Nanobody substitutions against an Actinomyces nucleotidyltransferase domain

The target, a nucleotidyltransferase domain from Actinomyces: MTTSATAPSEPVLGPLGLRLRSHRDEVRAYLTGFHMSNVRVFGSTSRGSDRETSDIDLLVQADRAPSLFTLARAERGLQTLLGAPVDIVPDDAIRPDLREQILSEAVPL

The starting binder, a 115-residue nanobody: QVQLQESGGGLVQAGGSLRLSCAVSGIIFSSTRLYWYRQAPGKQRELVAIINRYGFEAYADSAKGRFTISRDNTKNTVYLQMDNLKPEDTAVYYCNANPGLNSYWGQGTQVTVSS

Backbone model:
Amino acid sequence: MTTSATAPSEPVLGPLGLRLRSHRDEVRAYLTGFHMSNVRVFGSTSRGSDRETSDIDLLVQADRAPSLFTLARAERGLQTLLGAPVDIVPDDAIRPDLREQILSEAVPL
Amino acid sequence: QVQLQESGGGLVQAGGSLRLSCAVSGIIFSSTRLYWYRQAPGKQRELVAIINRYGFEAYADSAKGRFTISRDNTKNTVYLQMDNLKPEDTAVYYCNANPGLNSYWGQGTQVTVSS
């Protein structure tokens, strides 16, 4: 009897999801230096449908709205670390019509 | 074959407004991050505004409250609406698109604000 019907205890990860998981402590530590916490993943990476050419979408809590320079530096540093483009979204800035969808698919890093 | 073409610059009096446009081709526009930079004579190029593919915006302190970045994915165009212009806003304005790990620049458009 095959056991193929059993759902995994964790979501099946694509290539960027696996890379992100292997660097999770580094990503969290890096973002702490920008006062960004509660790091979650959403979009294709959270669903396991990412491809090598995908962007990594991160949802964060920030104590105050980050400056343009802060946001750009954080994204660029993570791009260097992860080898993929990174979009960082503060969780209080999600478009209202997308909030429920994004929050429901977001998973903790 | 990626092309970015800015337009909408010109001479305007202080307190006036301009709308810059940047038409983009050769990339998947809807999935790319878009930026406006500017460079005044004798100064380093500085980032003015960002808009990501989800429509989230961020601005330099000097632009906040006066400038608005927006995108129209049906026209593959990013805009910078500049209101209440000041002489210190005089610069060449560049659009920049970063699809994946690549970075592409337009030729720039001159904005001159007279007092």
């Amino acid at each position: 009897m095959t056991t193929s019907a059993t759902a995994p205890s964790e979501p099946v990860l694509g290539p960027l999801g696996l890379r992100l998981r292997s660097h999770r402590d580094e990503v969290r530590a890096y973002l702490t230096g920008f006062h960004m916490s509660n790091v979650r993943v959403f979009g294709s990476t959270s669903r396991g449908s990412d491809r090598e050419t995908s962007d990594i979408d991160l949802l964060v809590q920030a104590d105050r709205a980050p400056s343009l320079f802060t946001l750009a530096r954080a994204e660029r540093g993570l791009q260097t670390l992860l080898g993929a483009p990174v979009d960082i979204v503060p969780d209080d800035a999600i478009r209202p019509d997308l909030r429920e969808q994004i929050l429901s698919e977001a998973v903790p890093l | 074959q990626v092309q970015l073409q800015e337009s909408g610059g010109g001479l305007v009096q202080a307190g006036g407004s301009l709308r810059l446009s940047c038409a983009v081709s050769g990339i998947i526009f809807s999935s790319t991050r878009l930026y406006w930079y500017r460079q005044a004579p004798g100064k380093q190029r500085e980032l003015v505004a960002i808009i990501n593919r989800y429509g989230f915006e961020a601005y330099a302190d000097s632009a906040k409250g006066r400038f608005t970045i927006s995108r129209d994915n049906t026209k593959n165009t990013v805009y910078l609406q500049m209101d209440n212009l000041k002489p210190e806003d005089t610069a060449v304005y560049y659009c920049n698109a970063n699809p994946g790990l690549n970075s592409y620049w337009g030729q720039g458009t001159q904005v001159t604000v007279s007092s």

The site combines acidic and hydrophobic surfaces. Binder Arg33, in CDR1, forms a salt bridge with target Asp87. CDR2 meets target Asp55 and Asp57, along with the nonpolar Phe42, Val89 and Ala93. Binder Leu47, Ile50 and Ala58 gather around target Leu68, while binder Leu101, in CDR3, lies against target Gln79, Ala84 and Pro85.

All structures and effects here are computed predictions, untested by experiment. Numbering runs sequentially along each chain and follows no antibody scheme. Every substitution is in the binder, and each design is compared with its parent, the best design up to that point.

What does changing arginine 53 to asparagine and tyrosine 54 to valine do to affinity? It reduces predicted affinity. In the parent's CDR2, Arg53 forms salt bridges with target Asp55 and Asp57, while Tyr54 rests on target Phe42 and hydrogen-bonds to Asp57. The new design has no reliable pose. Losing either the charge or the ring could be responsible.

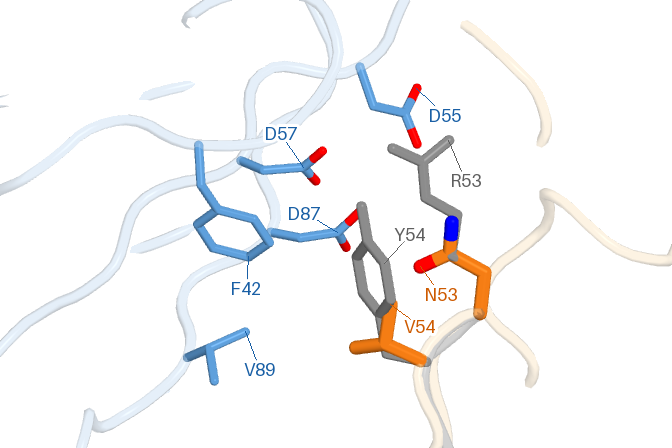
Arginine 53 to asparagine and tyrosine 54 to valine, overlaid on the parent's pose, with old side chains gray, new ones orange, and target residues including Phe42, Asp55 and Asp57 blue. Only one of the repeated predictions is pictured each time, with dashes for its possible hydrogen bonds; the discussion ignores those that don't recur across predictions.

Is changing arginine 53 to lysine and phenylalanine 56 to tyrosine likely to harm binding? No, it is predicted to help, and this design becomes the parent. Lys53 keeps the salt bridges to target Asp55 and Asp57. Tyr56, also in CDR2, retains target Ala93 and exchanges Val89 for Leu71 and Pro90. Charge and aromatic character both survive, perhaps with a better fit, but neither substitution can be credited alone.

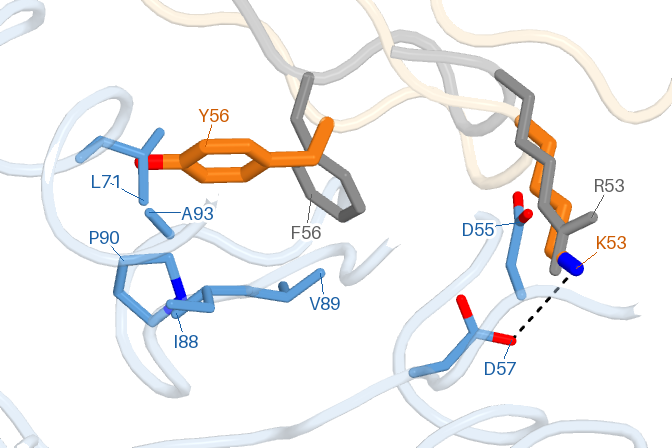
Arginine 53 to lysine and phenylalanine 56 to tyrosine, with target Asp55, Asp57, Leu71 and Pro90.

Should glycine 100 to isoleucine be considered a gain-of-binding substitution? No, it is predicted to lose binding. Gly100, in CDR3, only grazes target Pro85, and the isoleucine design cannot be placed with confidence. A branched side chain may crowd this spot, or the loop may need glycine's flexibility.

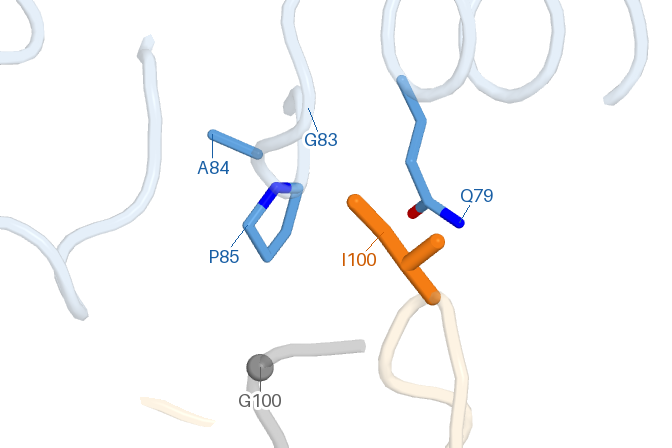
Glycine 100 to isoleucine, overlaid on the parent's pose near target Gln79, Ala84 and Pro85.

What happens to the interaction on changing asparagine 52 to arginine and lysine 53 to arginine? The modelled interaction loosens. Asn52, in CDR2, lightly touches target Asp87 and Val89, next to the salt bridges of binder Lys53. No dependable pose emerges to show the cause, but extra positive charge near the target's acids does not appear sufficient for a gain.

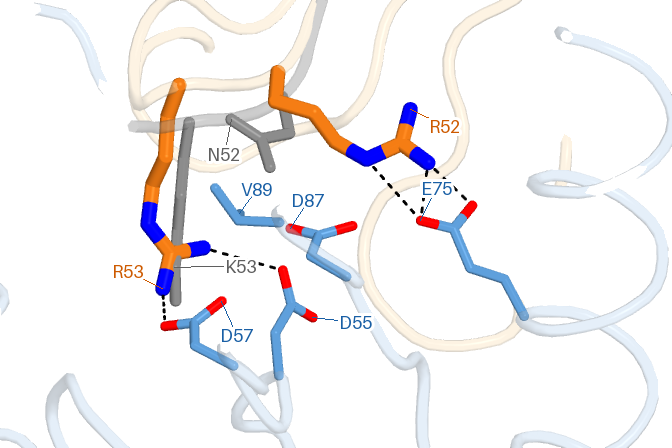
Asparagine 52 to arginine and lysine 53 to arginine, with target Asp55, Asp57 and Asp87.

How does affinity respond to changing isoleucine 50 to tryptophan and asparagine 52 to tyrosine? Predicted affinity falls sharply. The parent's Ile50 sits against target Leu68, and Asn52 makes only marginal contact. Two large rings may overfill this part of CDR2, although the new arrangement is too uncertain to show a clash.

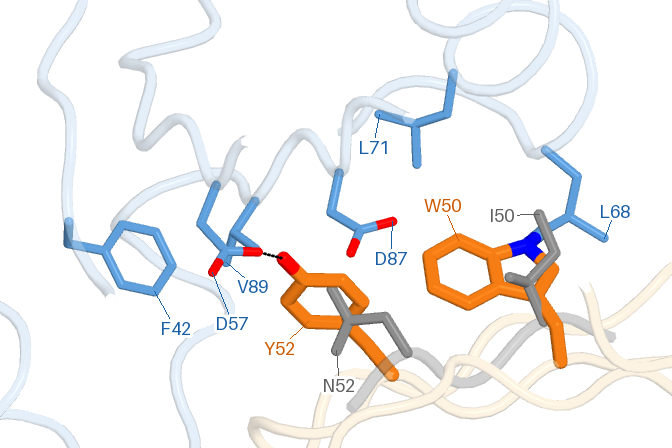
Isoleucine 50 to tryptophan and asparagine 52 to tyrosine, with target Leu68, Leu71 and Val89.

Is arginine 33 to lysine likely to be harmful? Yes, it is predicted to weaken binding. Arg33 both lies against target Asp87 and pairs with its charge, whereas the lysine design finds no convincing pose. Lysine keeps the charge but lacks the broad guanidinium group, which may matter in this parent's surroundings.

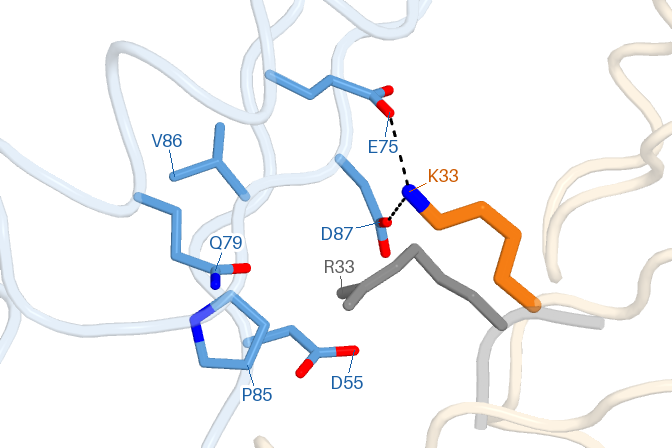
Arginine 33 to lysine, with target Glu75, Val86 and Asp87.

Does changing arginine 33 to leucine and tyrosine 59 to methionine count as a gain? No, the computed loss of binding is large, and the pose is unresolved. Leucine cannot replace the salt bridge to target Asp87. Since Tyr59, in CDR2, only brushes target Leu68, the missing charge is the likelier cause, though the pair does not isolate it.

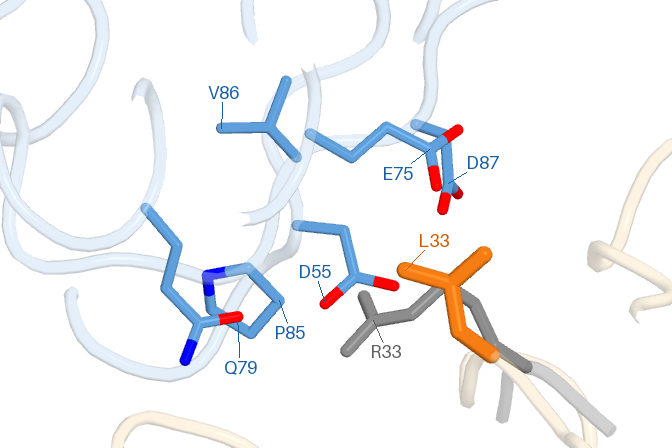
Arginine 33 to leucine, with target Glu75, Pro85 and Asp87.

What does changing arginine 33 to alanine and leucine 101 to phenylalanine do to the interaction? It is predicted to loosen it greatly. Alanine gives up the bridge to target Asp87, and phenylalanine puts a rigid ring where leucine fits against target Gln79, Ala84 and Pro85. Both could hurt, and there is no trustworthy pose to examine.

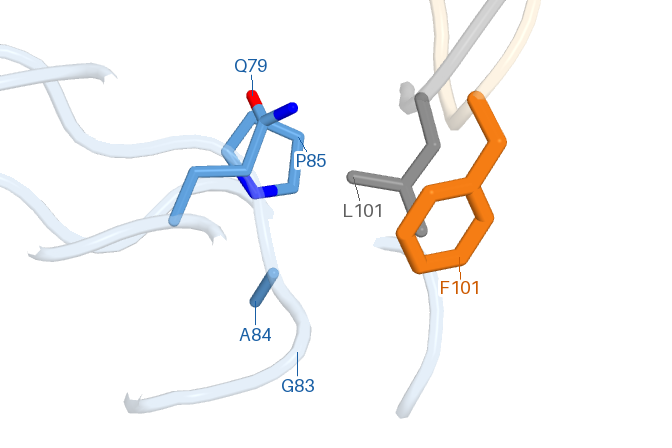
Leucine 101 to phenylalanine, overlaid on the parent's pose near target Gln79, Ala84 and Pro85.

What does tyrosine 54 to tryptophan do to affinity? It raises predicted affinity, and this design becomes the parent. Like the tyrosine, Trp54 contacts target Phe42, Asp57 and Ile102 and hydrogen-bonds to Asp57, but it meets Val89 in place of Leu98. The indole probably suits this mixed patch by offering a wider nonpolar face while keeping a hydrogen-bond donor.

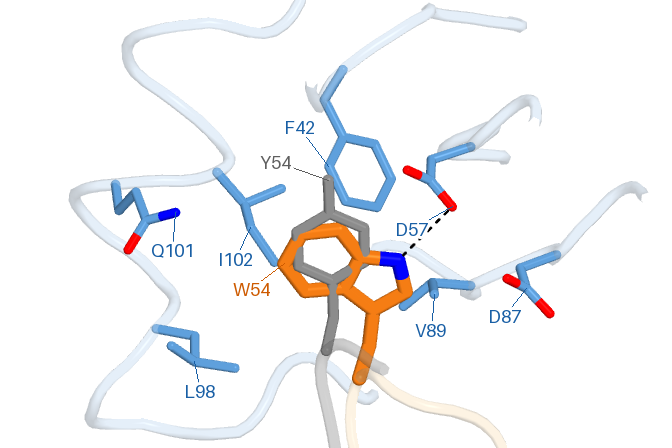
Tyrosine 54 to tryptophan, with target Phe42, Asp57, Val89 and Ile102.

Is binding likely to suffer from changing serine 31 to aspartate and lysine 53 to arginine? Yes, it is expected to weaken. Binder position 31, in CDR1, hardly reaches target Asp55 before or after. Arg53 keeps the bridges to target Asp55 and Asp57 and adds one to Asp87, so the contacts do not explain the loss. Placing aspartate near an acidic surface may cause repulsion.

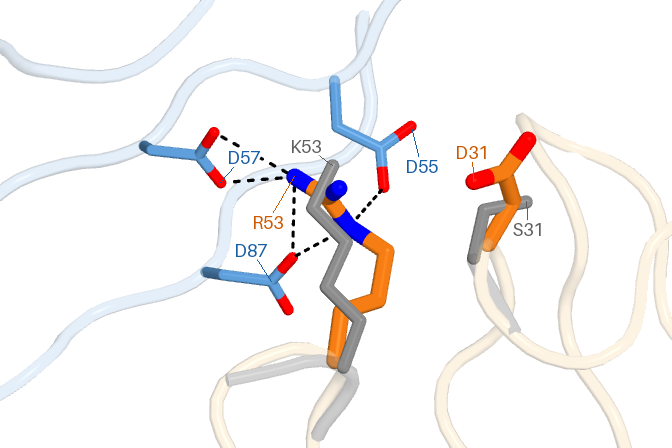
Serine 31 to aspartate and lysine 53 to arginine, with target Asp55, Asp57 and Asp87.

Should lysine 53 to arginine with leucine 101 to arginine be considered a gain? No, the design loses predicted binding. Arg53 again adds a bridge to target Asp87. Arg101 hydrogen-bonds to the backbone of target Glu52 and Gly83 and keeps Ala84, but gives up leucine's packing against Gln79 and Pro85. The new polar contacts may not repay that loss and the cost of shedding water.

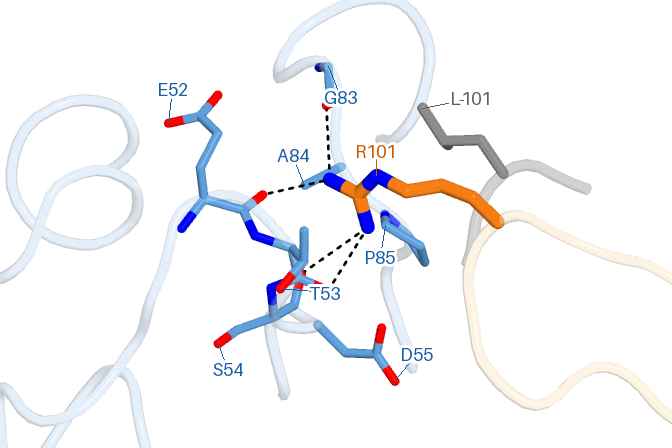
Leucine 101 to arginine, with target Glu52, Gly83, Ala84 and Pro85.

How does changing serine 31 to arginine and alanine 58 to valine affect the interaction? It tightens the modelled interaction, and both substitutions pass into the parent. Val58, in CDR2, keeps target Leu68 and also reaches Leu71, plausibly filling space along that helix. Arg31, like the serine, only skims target Asp55, though its charge may complement the acidic surface. Their contributions cannot be separated.

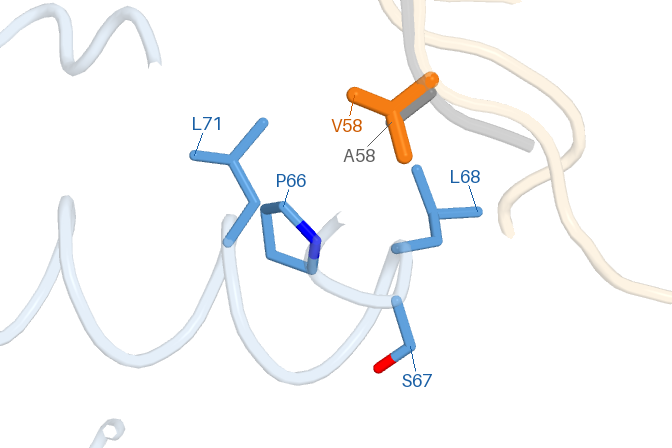
Alanine 58 to valine, with target Pro66, Leu68 and Leu71.

What happens to affinity on changing arginine 33 to lysine and asparagine 98 to glutamate? Predicted affinity rises, making this the new parent. Where Arg33 engaged target Asp87, Lys33 bridges both Glu75 and Asp87 and hydrogen-bonds to the backbone of Val86. Binder position 98, in CDR3, has no persistent target contact in either form. Lysine alone hurt an earlier parent, so its value seems to depend on context, supplied perhaps by Glu98 or by the substitutions adopted in between.

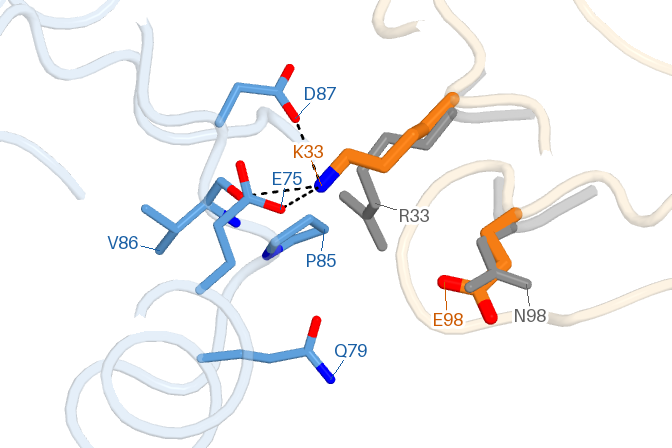
Arginine 33 to lysine and asparagine 98 to glutamate, with target Glu75, Val86 and Asp87.

Is changing asparagine 52 to glycine and tyrosine 59 to tryptophan likely to do harm? Yes, predicted binding is far weaker, with no settled pose. In the parent, Asn52 only brushes target Asp87, Ile88 and Val89, as Tyr59 does target Leu68. Such faint contacts do not account for the drop, so one or both residues may support the shape of CDR2.

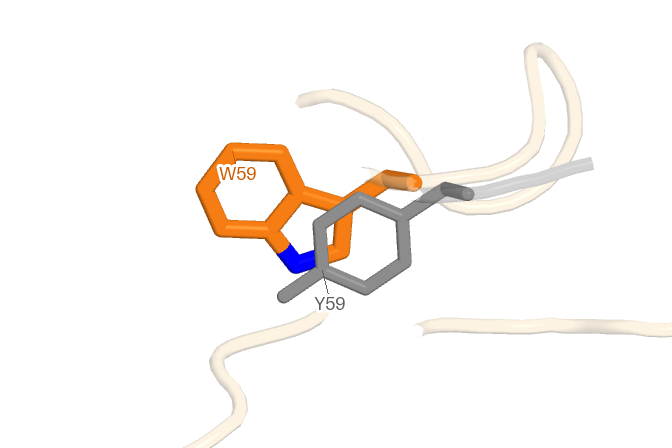
Tyrosine 59 to tryptophan, with no target residue near enough to be drawn.

Does glycine 55 to serine with glycine 100 to alanine give a gain in binding? No, a loss is predicted. Ser55, in CDR2, turns a faint contact with target Arg95 into a hydrogen bond, while Ala100 still just grazes target Pro85. The contacts leave the loss unexplained, but either glycine may permit a backbone shape that other residues strain.

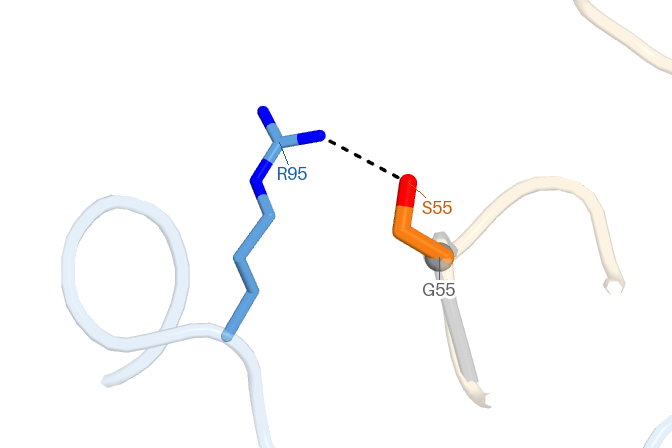
Glycine 55 to serine, with target Arg95.

What does lysine 33 to threonine do to the interaction? It loosens the modelled interaction severely and leaves the pose uncertain. Threonine is short and neutral, so it cannot form lysine's bridges to target Glu75 and Asp87 and is unlikely to reach the Val86 backbone. This lone substitution is the clearest sign that the position needs a long, positive side chain.

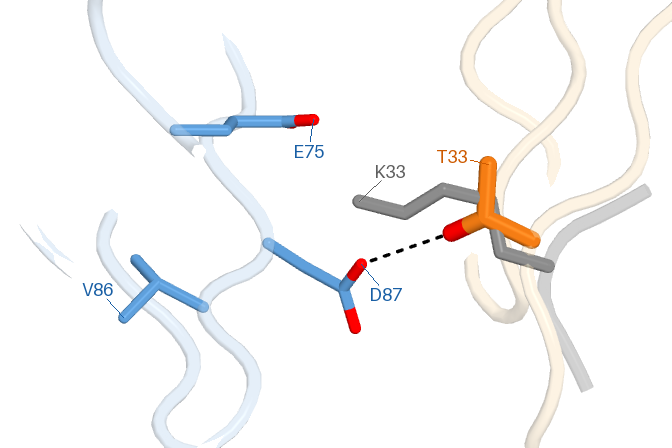
Lysine 33 to threonine, with target Glu75, Val86 and Asp87.

What does changing tyrosine 56 to arginine and glycine 100 to asparagine do to affinity? It greatly reduces predicted affinity. Tyr56 lies on target Leu71, Val89, Pro90 and Ala93, a nonpolar patch that probably accommodates a charge poorly. Replacing binder Gly100 beside target Pro85 may add to the damage, and the new contacts cannot be reliably assigned.

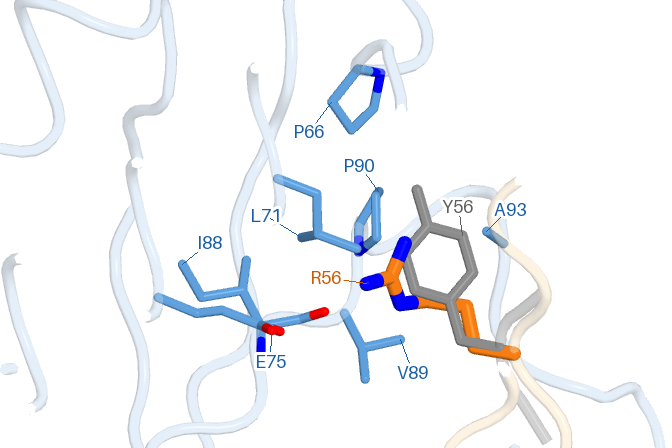
Tyrosine 56 to arginine, overlaid on the parent's pose near target Leu71, Val89, Pro90 and Ala93.

Is changing glycine 55 to leucine and tyrosine 56 to tryptophan likely to harm binding? Yes, the predicted harm is large. Leu55 packs against target Arg95, which glycine scarcely reached, and Trp56 adds target Pro66 to the tyrosine's contacts. Elsewhere, however, binder Lys33 loses its hydrogen bond to target Val86, and binder Trp54 loses target Val89. The added bulk may shift the binder, trading overall fit for local contact.

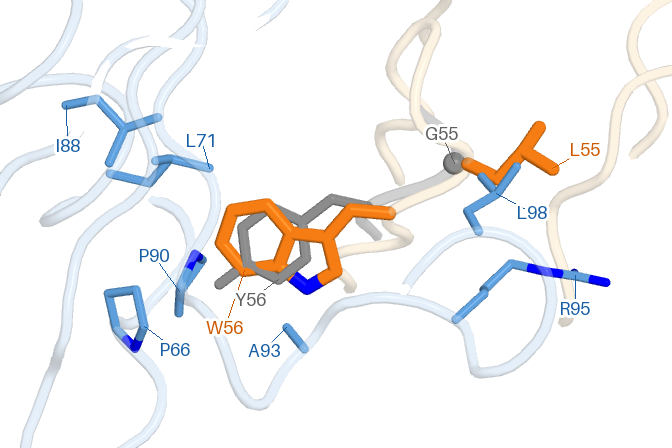
Glycine 55 to leucine and tyrosine 56 to tryptophan, with target Pro66, Leu71 and Arg95.

Should lysine 53 to proline with tryptophan 54 to serine be considered a gain? No, computed binding drops steeply, and no credible pose remains. Proline removes the charge that pairs with target Asp55 and Asp57 and may distort the loop. Serine is too small to cover target Phe42, Gly43, Val89 and Ile102 as tryptophan does. Either loss could contribute.

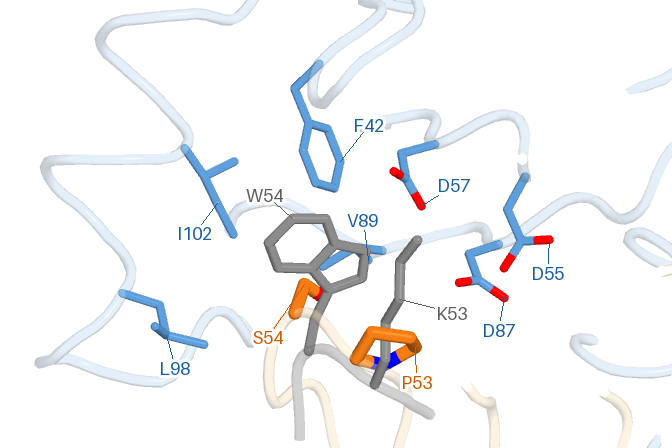
Lysine 53 to proline and tryptophan 54 to serine, with target Phe42, Asp55, Asp57 and Ile102.

The best design overall: QVQLQESGGGLVQAGGSLRLSCAVSGIIFSRTKLYWYRQAPGKQRELVAIINKWGYEVYADSAKGRFTISRDNTKNTVYLQMDNLKPEDTAVYYCNAEPGLNSYWGQGTQVTVSS

It carries Arg31, Lys33, Lys53, Trp54, Tyr56, Val58 and Glu98. It is predicted to bind far better than the starting nanobody, and its interface is modelled with confidence.

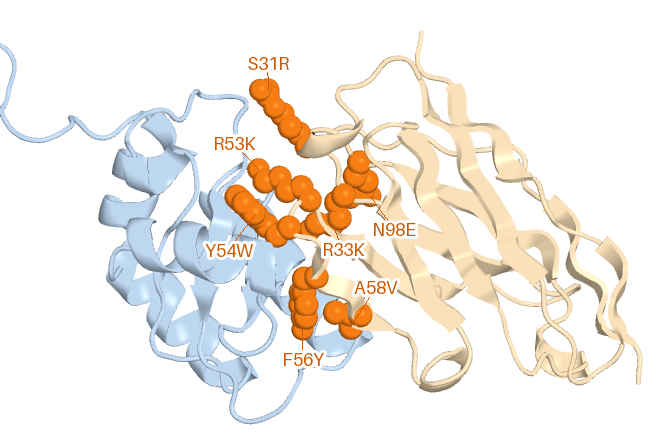
The whole final complex, with the target pale blue, the binder pale orange, and side chains that differ from the start as orange spheres.

Against this target, the predictions favor long, positive side chains at two binder positions: 33, facing target Glu75 and Asp87, and 53, facing target Asp55 and Asp57. Lysine serves at both in the best design, although its advantage at 33 appears only alongside Glu98 in a later parent, and position 53 is never changed alone.

Around those charges, they favor well-fitted nonpolar surface. That means tryptophan at 54, which covers target Phe42 and Val89 while hydrogen-bonding to Asp57, and tyrosine at 56 on the patch around target Pro90. Aliphatic residues at 47, 50 and 58 meet target Leu68, and leucine at 101 rests beside target Pro85.

The predictions argue against neutral residues at 33, stripping charge and ring from 53 and 54, and replacing binder Gly100. Designs that alter binder Asn52, Gly55 or Tyr59 also fare worse, though always with a second substitution. Extra bulk or extra polar contacts are best avoided where they displace contacts already in place.